An isoleucine on a β-strand lies at the center of this site, where both a strand and a helix of the starting 64-residue minibinder meet it. The target is a HAD hydrolase-like protein from an unclassified Butyrivibrio. Every structure and outcome here comes from computation, not from measurement.

Target sequence: MMHCQLTLSTHHSSDKKRLIEIAIEKYGLDKSECVMIGDTAYDIKGAVGAGVDSIAVTYGYGNPIEMMRSGADFMVDLAKEIGNILKI

Starting binder: PEILDMMLAVRPGGRVYLVLQLEGEDEPKMYTVEEAKRFVEENRENTTPMNVFLRELVEVLENQ

Folding the sequences together gives this model.
């Protein structure tokens, strides 16, 4: 049981990291100009593993405290806050 | 389809794009703001948190 849960959890966060890395390579992106937006700790951990900044959305499925502990760089309640973060 | 992953990317020239991994697709794809707007309009009935967030986000990005 514990092996199954650990394996599933590890695979899930590895999938998030891998998908970020695939997108960056595919489109020739600069990591420093990318930001992952997620609502679960797996999203945030994937971004940390990929070396990409992250924004946690507080009203989603995930626990905001767990996202902060996972290393979220920003926490937002509303999409309009993204403009302030990106200065656009 | 459900949004499994969302990333913002800024390209040379300052243009903002959305990189989305959608349920049922085998790789992430990069969308312009207009393409993302069309996606959320075609999926208005989707009330998942990231879909709701994307709908609001495209409005923010359009008003830039």
């Amino acid at each position: 049981m514990m092996h199954c849960q650990l394996t599933l959890s590890t695979h899930h966060s590895s999938d998030k990291k891998r998908l970020i890395e695939i997108a960056i390579e595919k489109y020739g992106l600069d990591k420093s100009e990318c930001v992952m937006i997620g609502d679960t700790a797996y999203d945030i951990k994937g971004a940390v593993g990929a070396g990409v900044d992250s924004i946690a959305v507080t009203y989603g499925y995930g626990n905001p405290i767990e996202m902060m502990r996972s290393g979220a760089d920003f926490m937002v309640d509303l999409a309009k806050e993204i403009g302030n973060i990106l200065k656009i | 389809p459900e949004i499994l992953d969302m990333m913002l990317a800024v390209r040379p020239g300052g243009r903002v794009y959305l990189v989305l991994q959608l349920e049922g697709e085998d790789e992430p794809k990069m969308y312009t703001v207009e393409e993302a707007k069309r996606f959320v309009e075609e999926n208005r009935e989707n009330t998942t948190p990231m879909n709701v967030f994307l709908r609001e986000l495209v409005e923010v990005l359009e008003n830039q």

That isoleucine is target Ile37. The binder's first strand pairs with the target's, with Met6, Leu8 and Val10 making backbone hydrogen bonds to target Ile37, Val35 and Glu33. Its second helix covers target Ile37, Tyr59 and Ile82. Residues below belong to the binder unless marked as the target's.

## Trial 1: R11L+M30L+E56R+Q64M

Arg11 rests against target Leu29, Met30 against target Tyr27 and Gln64 against target Ile88, while Glu56 grazes target Tyr59 and Ala79. Predicted affinity falls, so the starting design remains the baseline. Leu30 preserves the tyrosine contacts, but Leu11 hardly reaches target Leu29, and Met64 moves to target Leu86. Looser packing at position 11 may contribute, though no change is isolated.

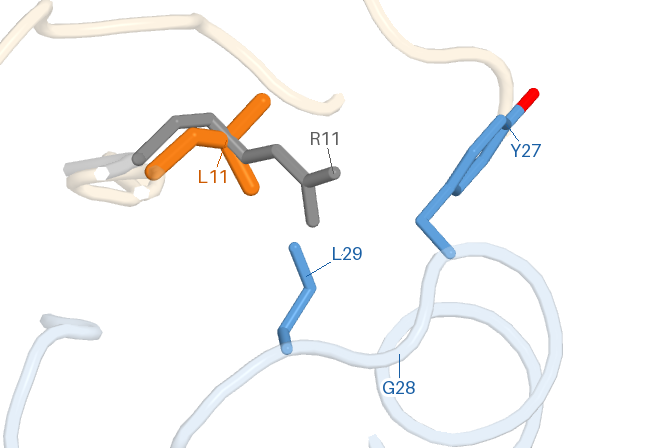
R11L beside target Tyr27 and Leu29, with the old side chain gray, the new one orange and target residues blue. In every panel, a dashed line is a polar contact in that particular model; the text counts only contacts that most of the models share.

## Trial 2: E2P+V19I

Loop residue Glu2 has no lasting target contact, and Val19, on the second strand, only brushes target Ala23 and Leu29. Predicted binding is stronger, and this becomes the baseline. Ile19 and Met30 now both pack against target Leu29. Isoleucine's extra carbon plausibly fills a hydrophobic gap, although Pro2 could help indirectly.

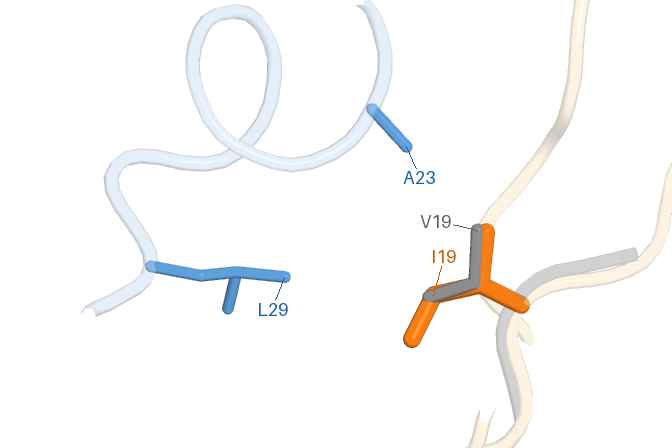
V19I with target Ala23 and Leu29.

## Trial 3: P12S

Pro12, on the first strand, lightly touches target Glu33. Predicted affinity rises, and the change is kept. Ser12 makes no steady contact itself, but Asp5 gives up its salt bridge to target Lys16 and takes over Leu4's backbone hydrogen bond to it. Met6 gains target Leu19 and Ile20. Removing proline's backbone constraint may let the strand pair in a register shifted by one residue.

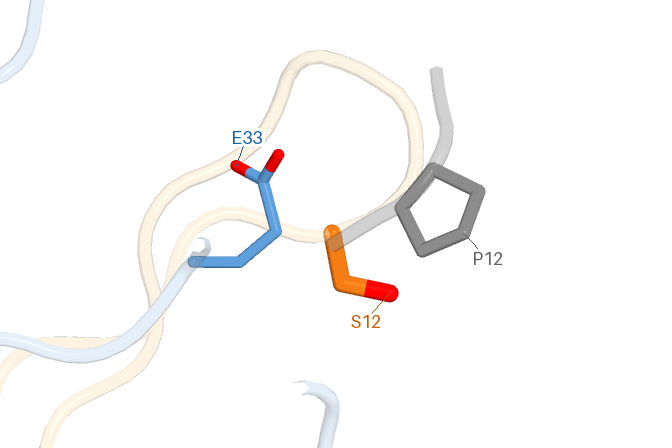
P12S near target Glu33.

## Trial 4: P49M+V60Q

On the second helix, Pro49 lies against target Tyr59, Gly60 and Tyr61, and Val60 against target Ala79 and Lys80. The pair is predicted to diminish binding and is dropped. Gln60 keeps the same partners, but Met49 loses target Tyr61 and Met50 loses target Val57. The compact proline may fit this target loop better, or polar glutamine may be a poor substitute for valine.

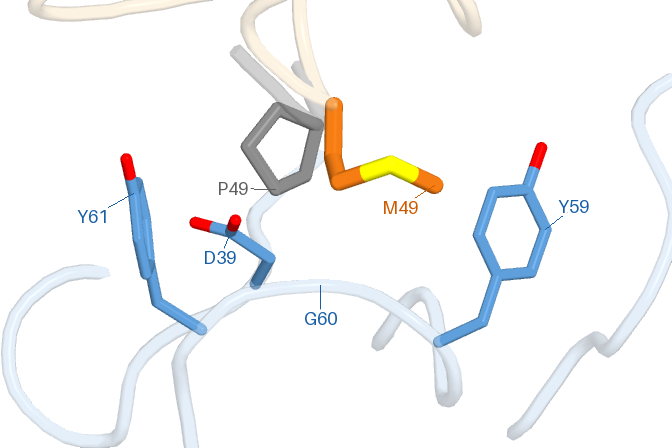
P49M with target Asp39, Tyr59, Gly60 and Tyr61.

## Trial 5: E45K

Glu45 sits in a loop with no stable target contact. Predicted affinity is essentially unchanged, and the baseline stays. Lys45 also finds no partner, which probably explains why the charge reversal is tolerated. A hydrogen bond from Arg11 to the backbone of target Leu86 disappears without evident cost.

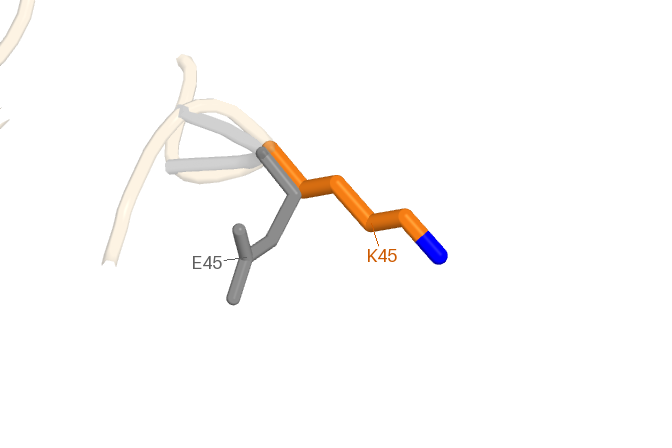
E45K, with no target residue close enough to draw.

## Trial 6: R11H+E56N

In the baseline, Arg11 holds target Glu33 through backbone pairing and a salt bridge, and hydrogen-bonds to the backbone of target Leu86. Glu56 skims target Tyr59 and Ala79. Predicted affinity falls sharply, and neither change is kept. His11 scarcely reaches target Glu33, while Asn56 remains marginal. Asp5 and Met6 also lose the contacts gained in trial 3, suggesting that the strand slips back without its anchor. A contribution from Asn56 cannot be excluded.

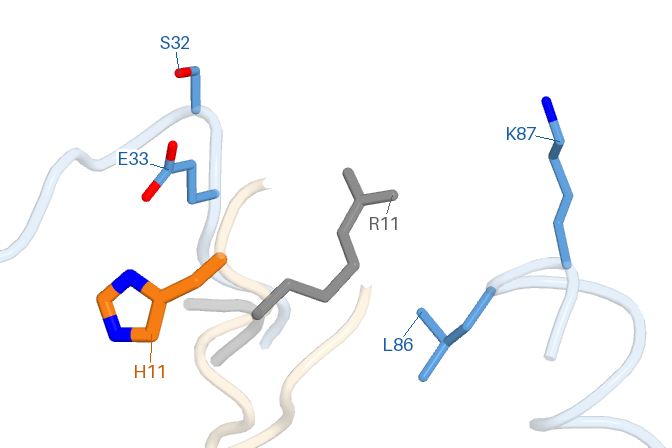
R11H with target Ser32, Glu33, Leu86 and Lys87.

## Trial 7: E62L

Glu62, on the second helix, does not engage the target. Predicted binding holds level, so the baseline stands. Leu62 stays off the interface too, presumably leaving its hydrophobic side chain no target surface to bury.

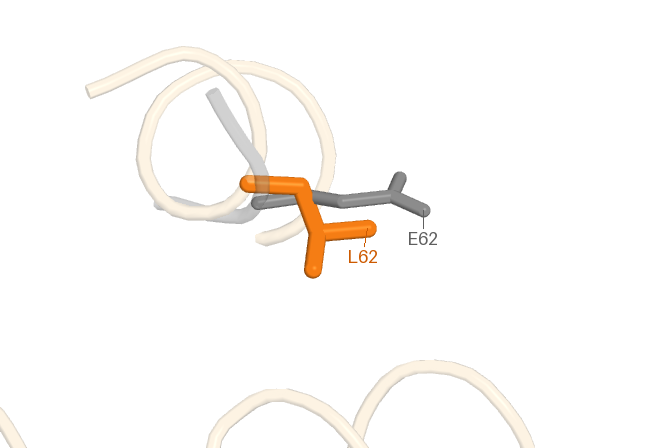
E62L, with no target residue in drawing range.

## Trial 8: V33I+N51M+F53V+E62L

Of these helical residues, only Phe53 contacts the target, spanning its Ile37, Val57, Tyr59, Val76, Ala79 and Ile82. Predicted affinity increases, and all four changes enter the baseline. Val53 retains only target Val57 and Tyr59, Arg11 loses its salt bridge, and Gln64 gains target Lys87. These mostly reduced contacts do not explain the gain. E62L was neutral alone, and the other changes cannot be separated.

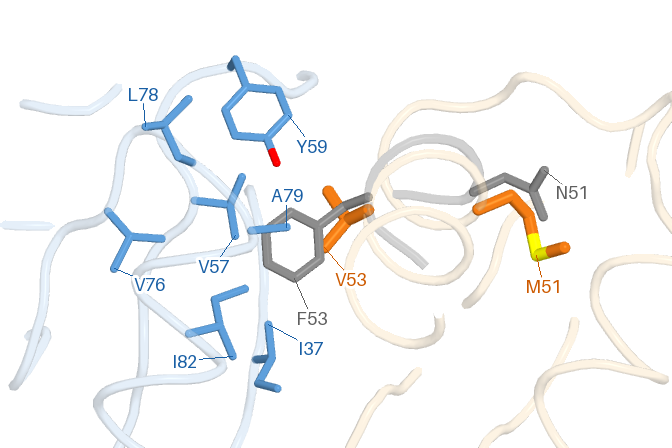
F53V and N51M, with target residues including Ile37, Val57, Tyr59 and Ile82.

## Trial 9: M7Y

Met7 is now the residue that pairs its backbone with target Ile37, and it packs against it as well. Predicted binding is much weaker, so methionine stays. Tyr7 keeps both interactions, while Val60 loses target Ala79. The rigid ring may disturb the seating of the helix, but the contacts say little about why the loss is so large.

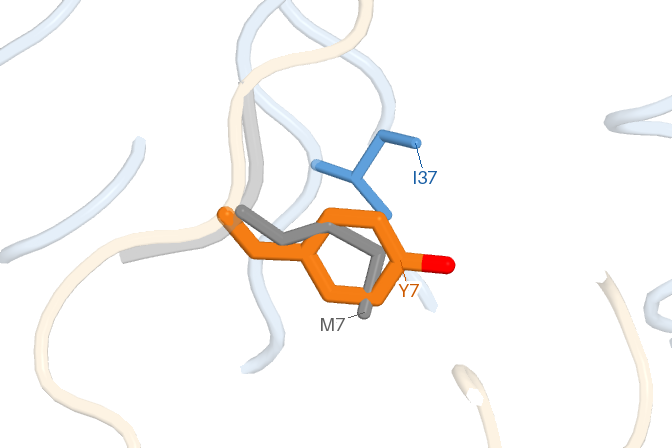
M7Y beside target Ile37.

## Trial 10: A9P+L57F

Ala9 pairs with target Val35 and touches target Leu86, while Leu57 meets target Ile82 from the helix. Predicted affinity decreases steeply, and the pair is discarded. Pro9 keeps a backbone bond and packs against target Val35 and Ile37, and Phe57 spreads onto target Ile37, Leu86 and Ile88. However, Val16 loses target Leu86 and Val60 loses target Ala79. Proline lacks an amide hydrogen and may strain the pairing, or phenylalanine may crowd its neighbors.

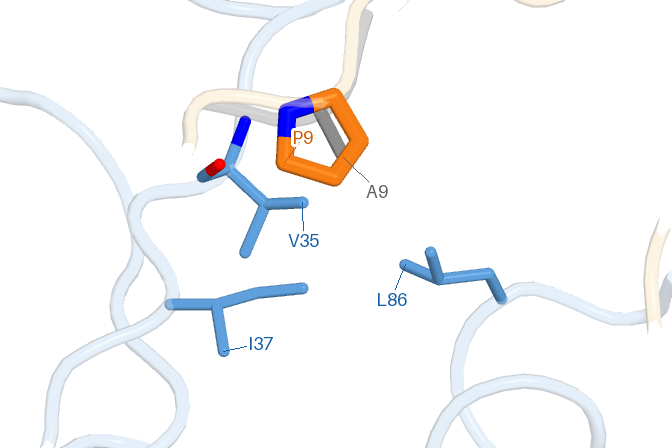
A9P with target Val35, Ile37 and Leu86.

## Trial 11: R11K

Arg11 pairs with the backbone of target Glu33 and leans on target Leu86. Predicted affinity barely moves, and arginine is retained. Lys11 preserves both interactions and adds target Ile88, so another long, positive side chain appears to serve equally well.

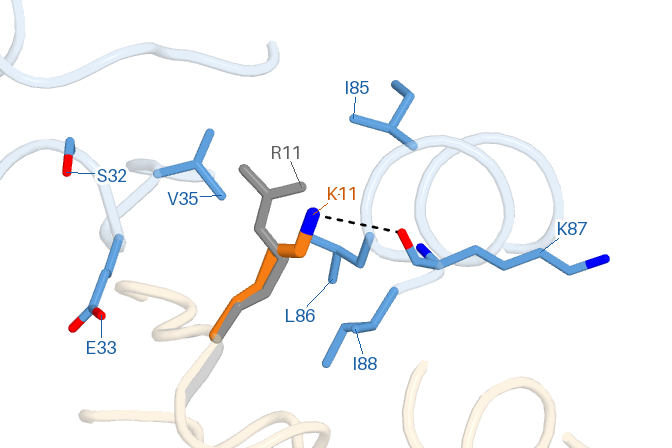
R11K among target residues including Glu33, Leu86 and Ile88.

## Trial 12: I3A+M7L

Loop residue Ile3 touches target His11, and Met7 sits on target Ile37. Predicted binding is about the same, leaving the baseline in place. Ala3 gives up its contact, which seems dispensable, while Leu7 reproduces methionine's. Compared with the tyrosine result, this suggests that position 7 prefers an aliphatic side chain.

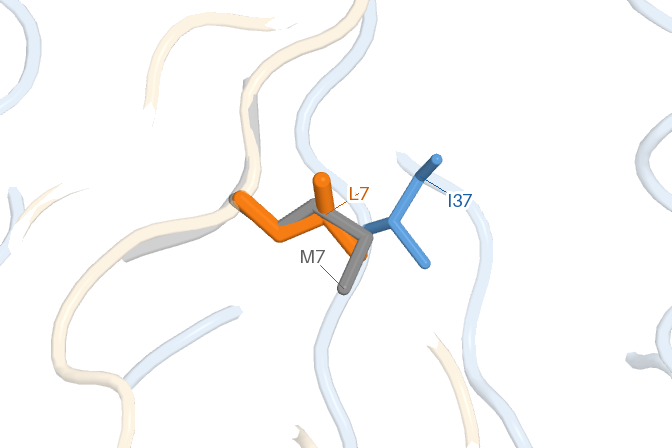
M7L beside target Ile37.

## Trial 13: Q64N

The terminal Gln64 lies against target Lys87. There is no appreciable shift in predicted affinity, and the change is not kept. The shorter Asn64 loses that contact as Val16 picks up target Ile88. The chain end probably contributes little.

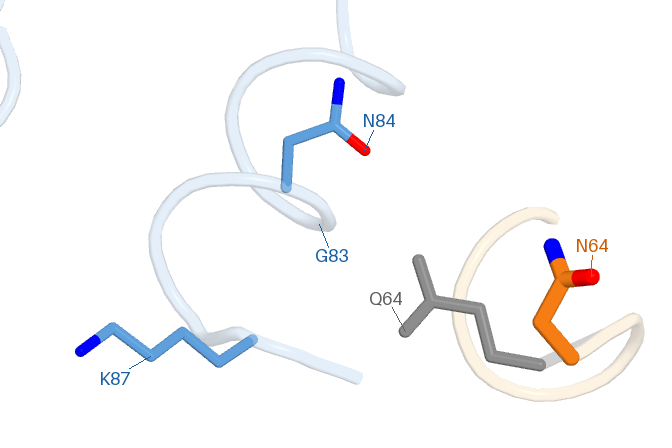
Q64N near target Gly83, Asn84 and Lys87.

## Trial 14: M6I

Met6 nestles among target Leu19, Ile20 and Met36. Predicted binding is comparable, and the baseline continues. Ile6 misses target Ile20 but keeps the other two, so a branched hydrophobic residue apparently covers enough of this patch.

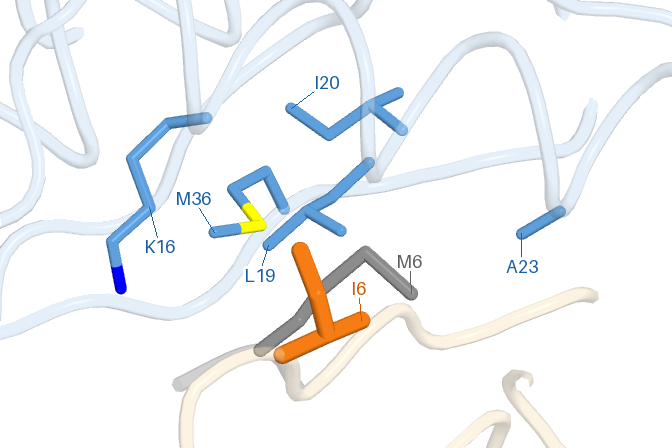
M6I with target residues including Leu19, Ile20 and Met36.

## Trial 15: D5G+E27R

Asp5 hydrogen-bonds through its backbone to target Lys16, and loop residue Glu27 forms a salt bridge with target Lys26. Predicted affinity stays level, and neither change is adopted. Gly5 keeps the bond, which needs no side chain. Arg27 leaves the target, while Ile3 gains target Tyr61. The salt bridge may be worth little, as is common for charges exposed to water.

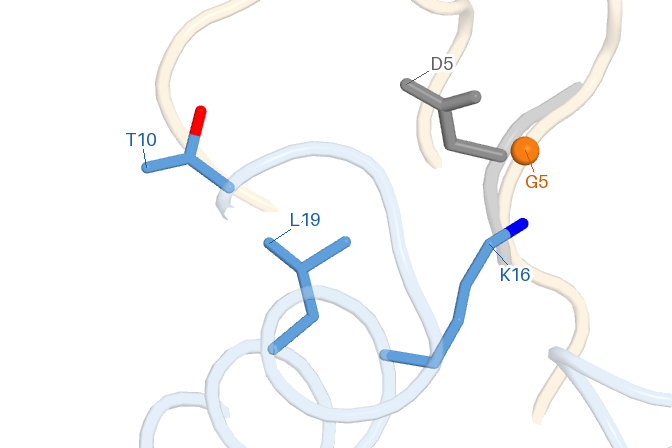
D5G with target Thr10, Lys16 and Leu19.

## Trial 16: M6P+E23I+E27Q+E56D

Met6 occupies its hydrophobic patch, Glu23 has no target partner, Glu27 pairs with target Lys26, and Glu56 now hydrogen-bonds to target Tyr59. The set is predicted to diminish binding greatly and is dropped. Pro6 leaves target Leu19 and Ile20 for target Lys16 and Asp43, and Asp5 ends up near the like charge of target Asp43. Gln27 hydrogen-bonds to target Lys26, but the shorter Asp56 loses the tyrosine. Strand distortion by proline is a likely cause, though it is not isolated.

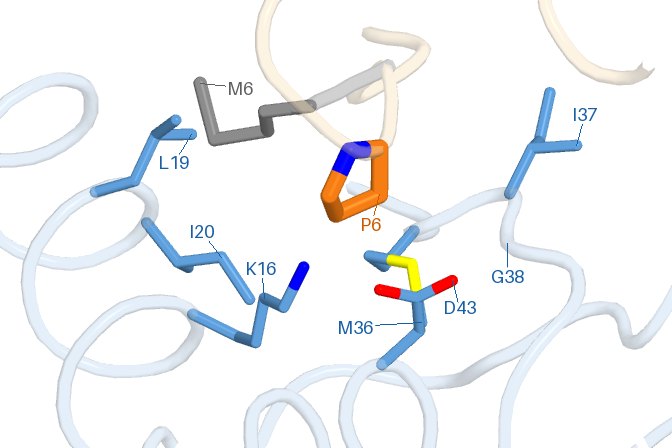
M6P with target residues including Lys16, Leu19, Ile20, Met36 and Asp43.

## The final design

The best design comes from trial 8 and carries E2P+P12S+V19I+V33I+N51M+F53V+E62L. Its predicted binding is far stronger than the starting design's, and its interface is modelled with confidence.

Final binder: PPILDMMLAVRSGGRVYLILQLEGEDEPKMYTIEEAKRFVEENRENTTPMMVVLRELVEVLLNQ

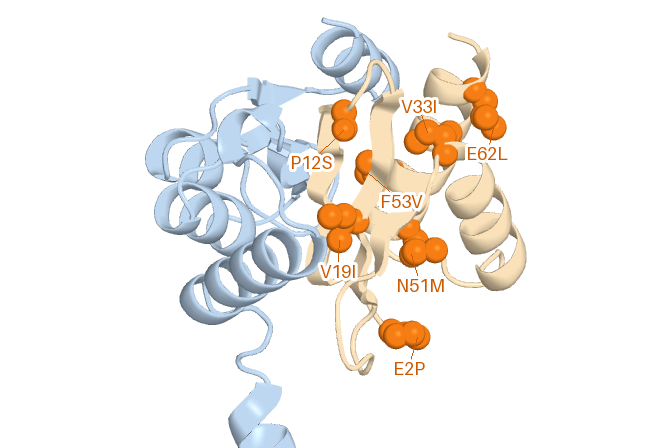
The whole final complex, with the target pale blue, the binder pale orange and side chains that differ from the start as orange spheres.

## What this target wants

The predictions favor a binder strand whose positions 7, 9 and 11 pair with target Ile37, Val35 and Glu33. Methionine or isoleucine suits position 6, methionine or leucine position 7, and arginine or lysine position 11, with serine preferred over proline at 12. Ile19, Pro28 and Met30 add nonpolar packing around target Ala23 and Tyr27. On the helix, Pro49, Met50, Val53, Leu57 and Val60 cover the surface around target Ile37, Tyr59 and Ile82, with no aromatic ring required at 53.

The predictions most clearly disfavor tyrosine at 7. Proline at 6 or 9, leucine or histidine at 11, phenylalanine at 57, P49M+V60Q and replacements of Glu56 also warrant caution, although each appears only among combined changes. The side chains at 3, 5, 27, 45, 62 and 64 look comparatively free to vary.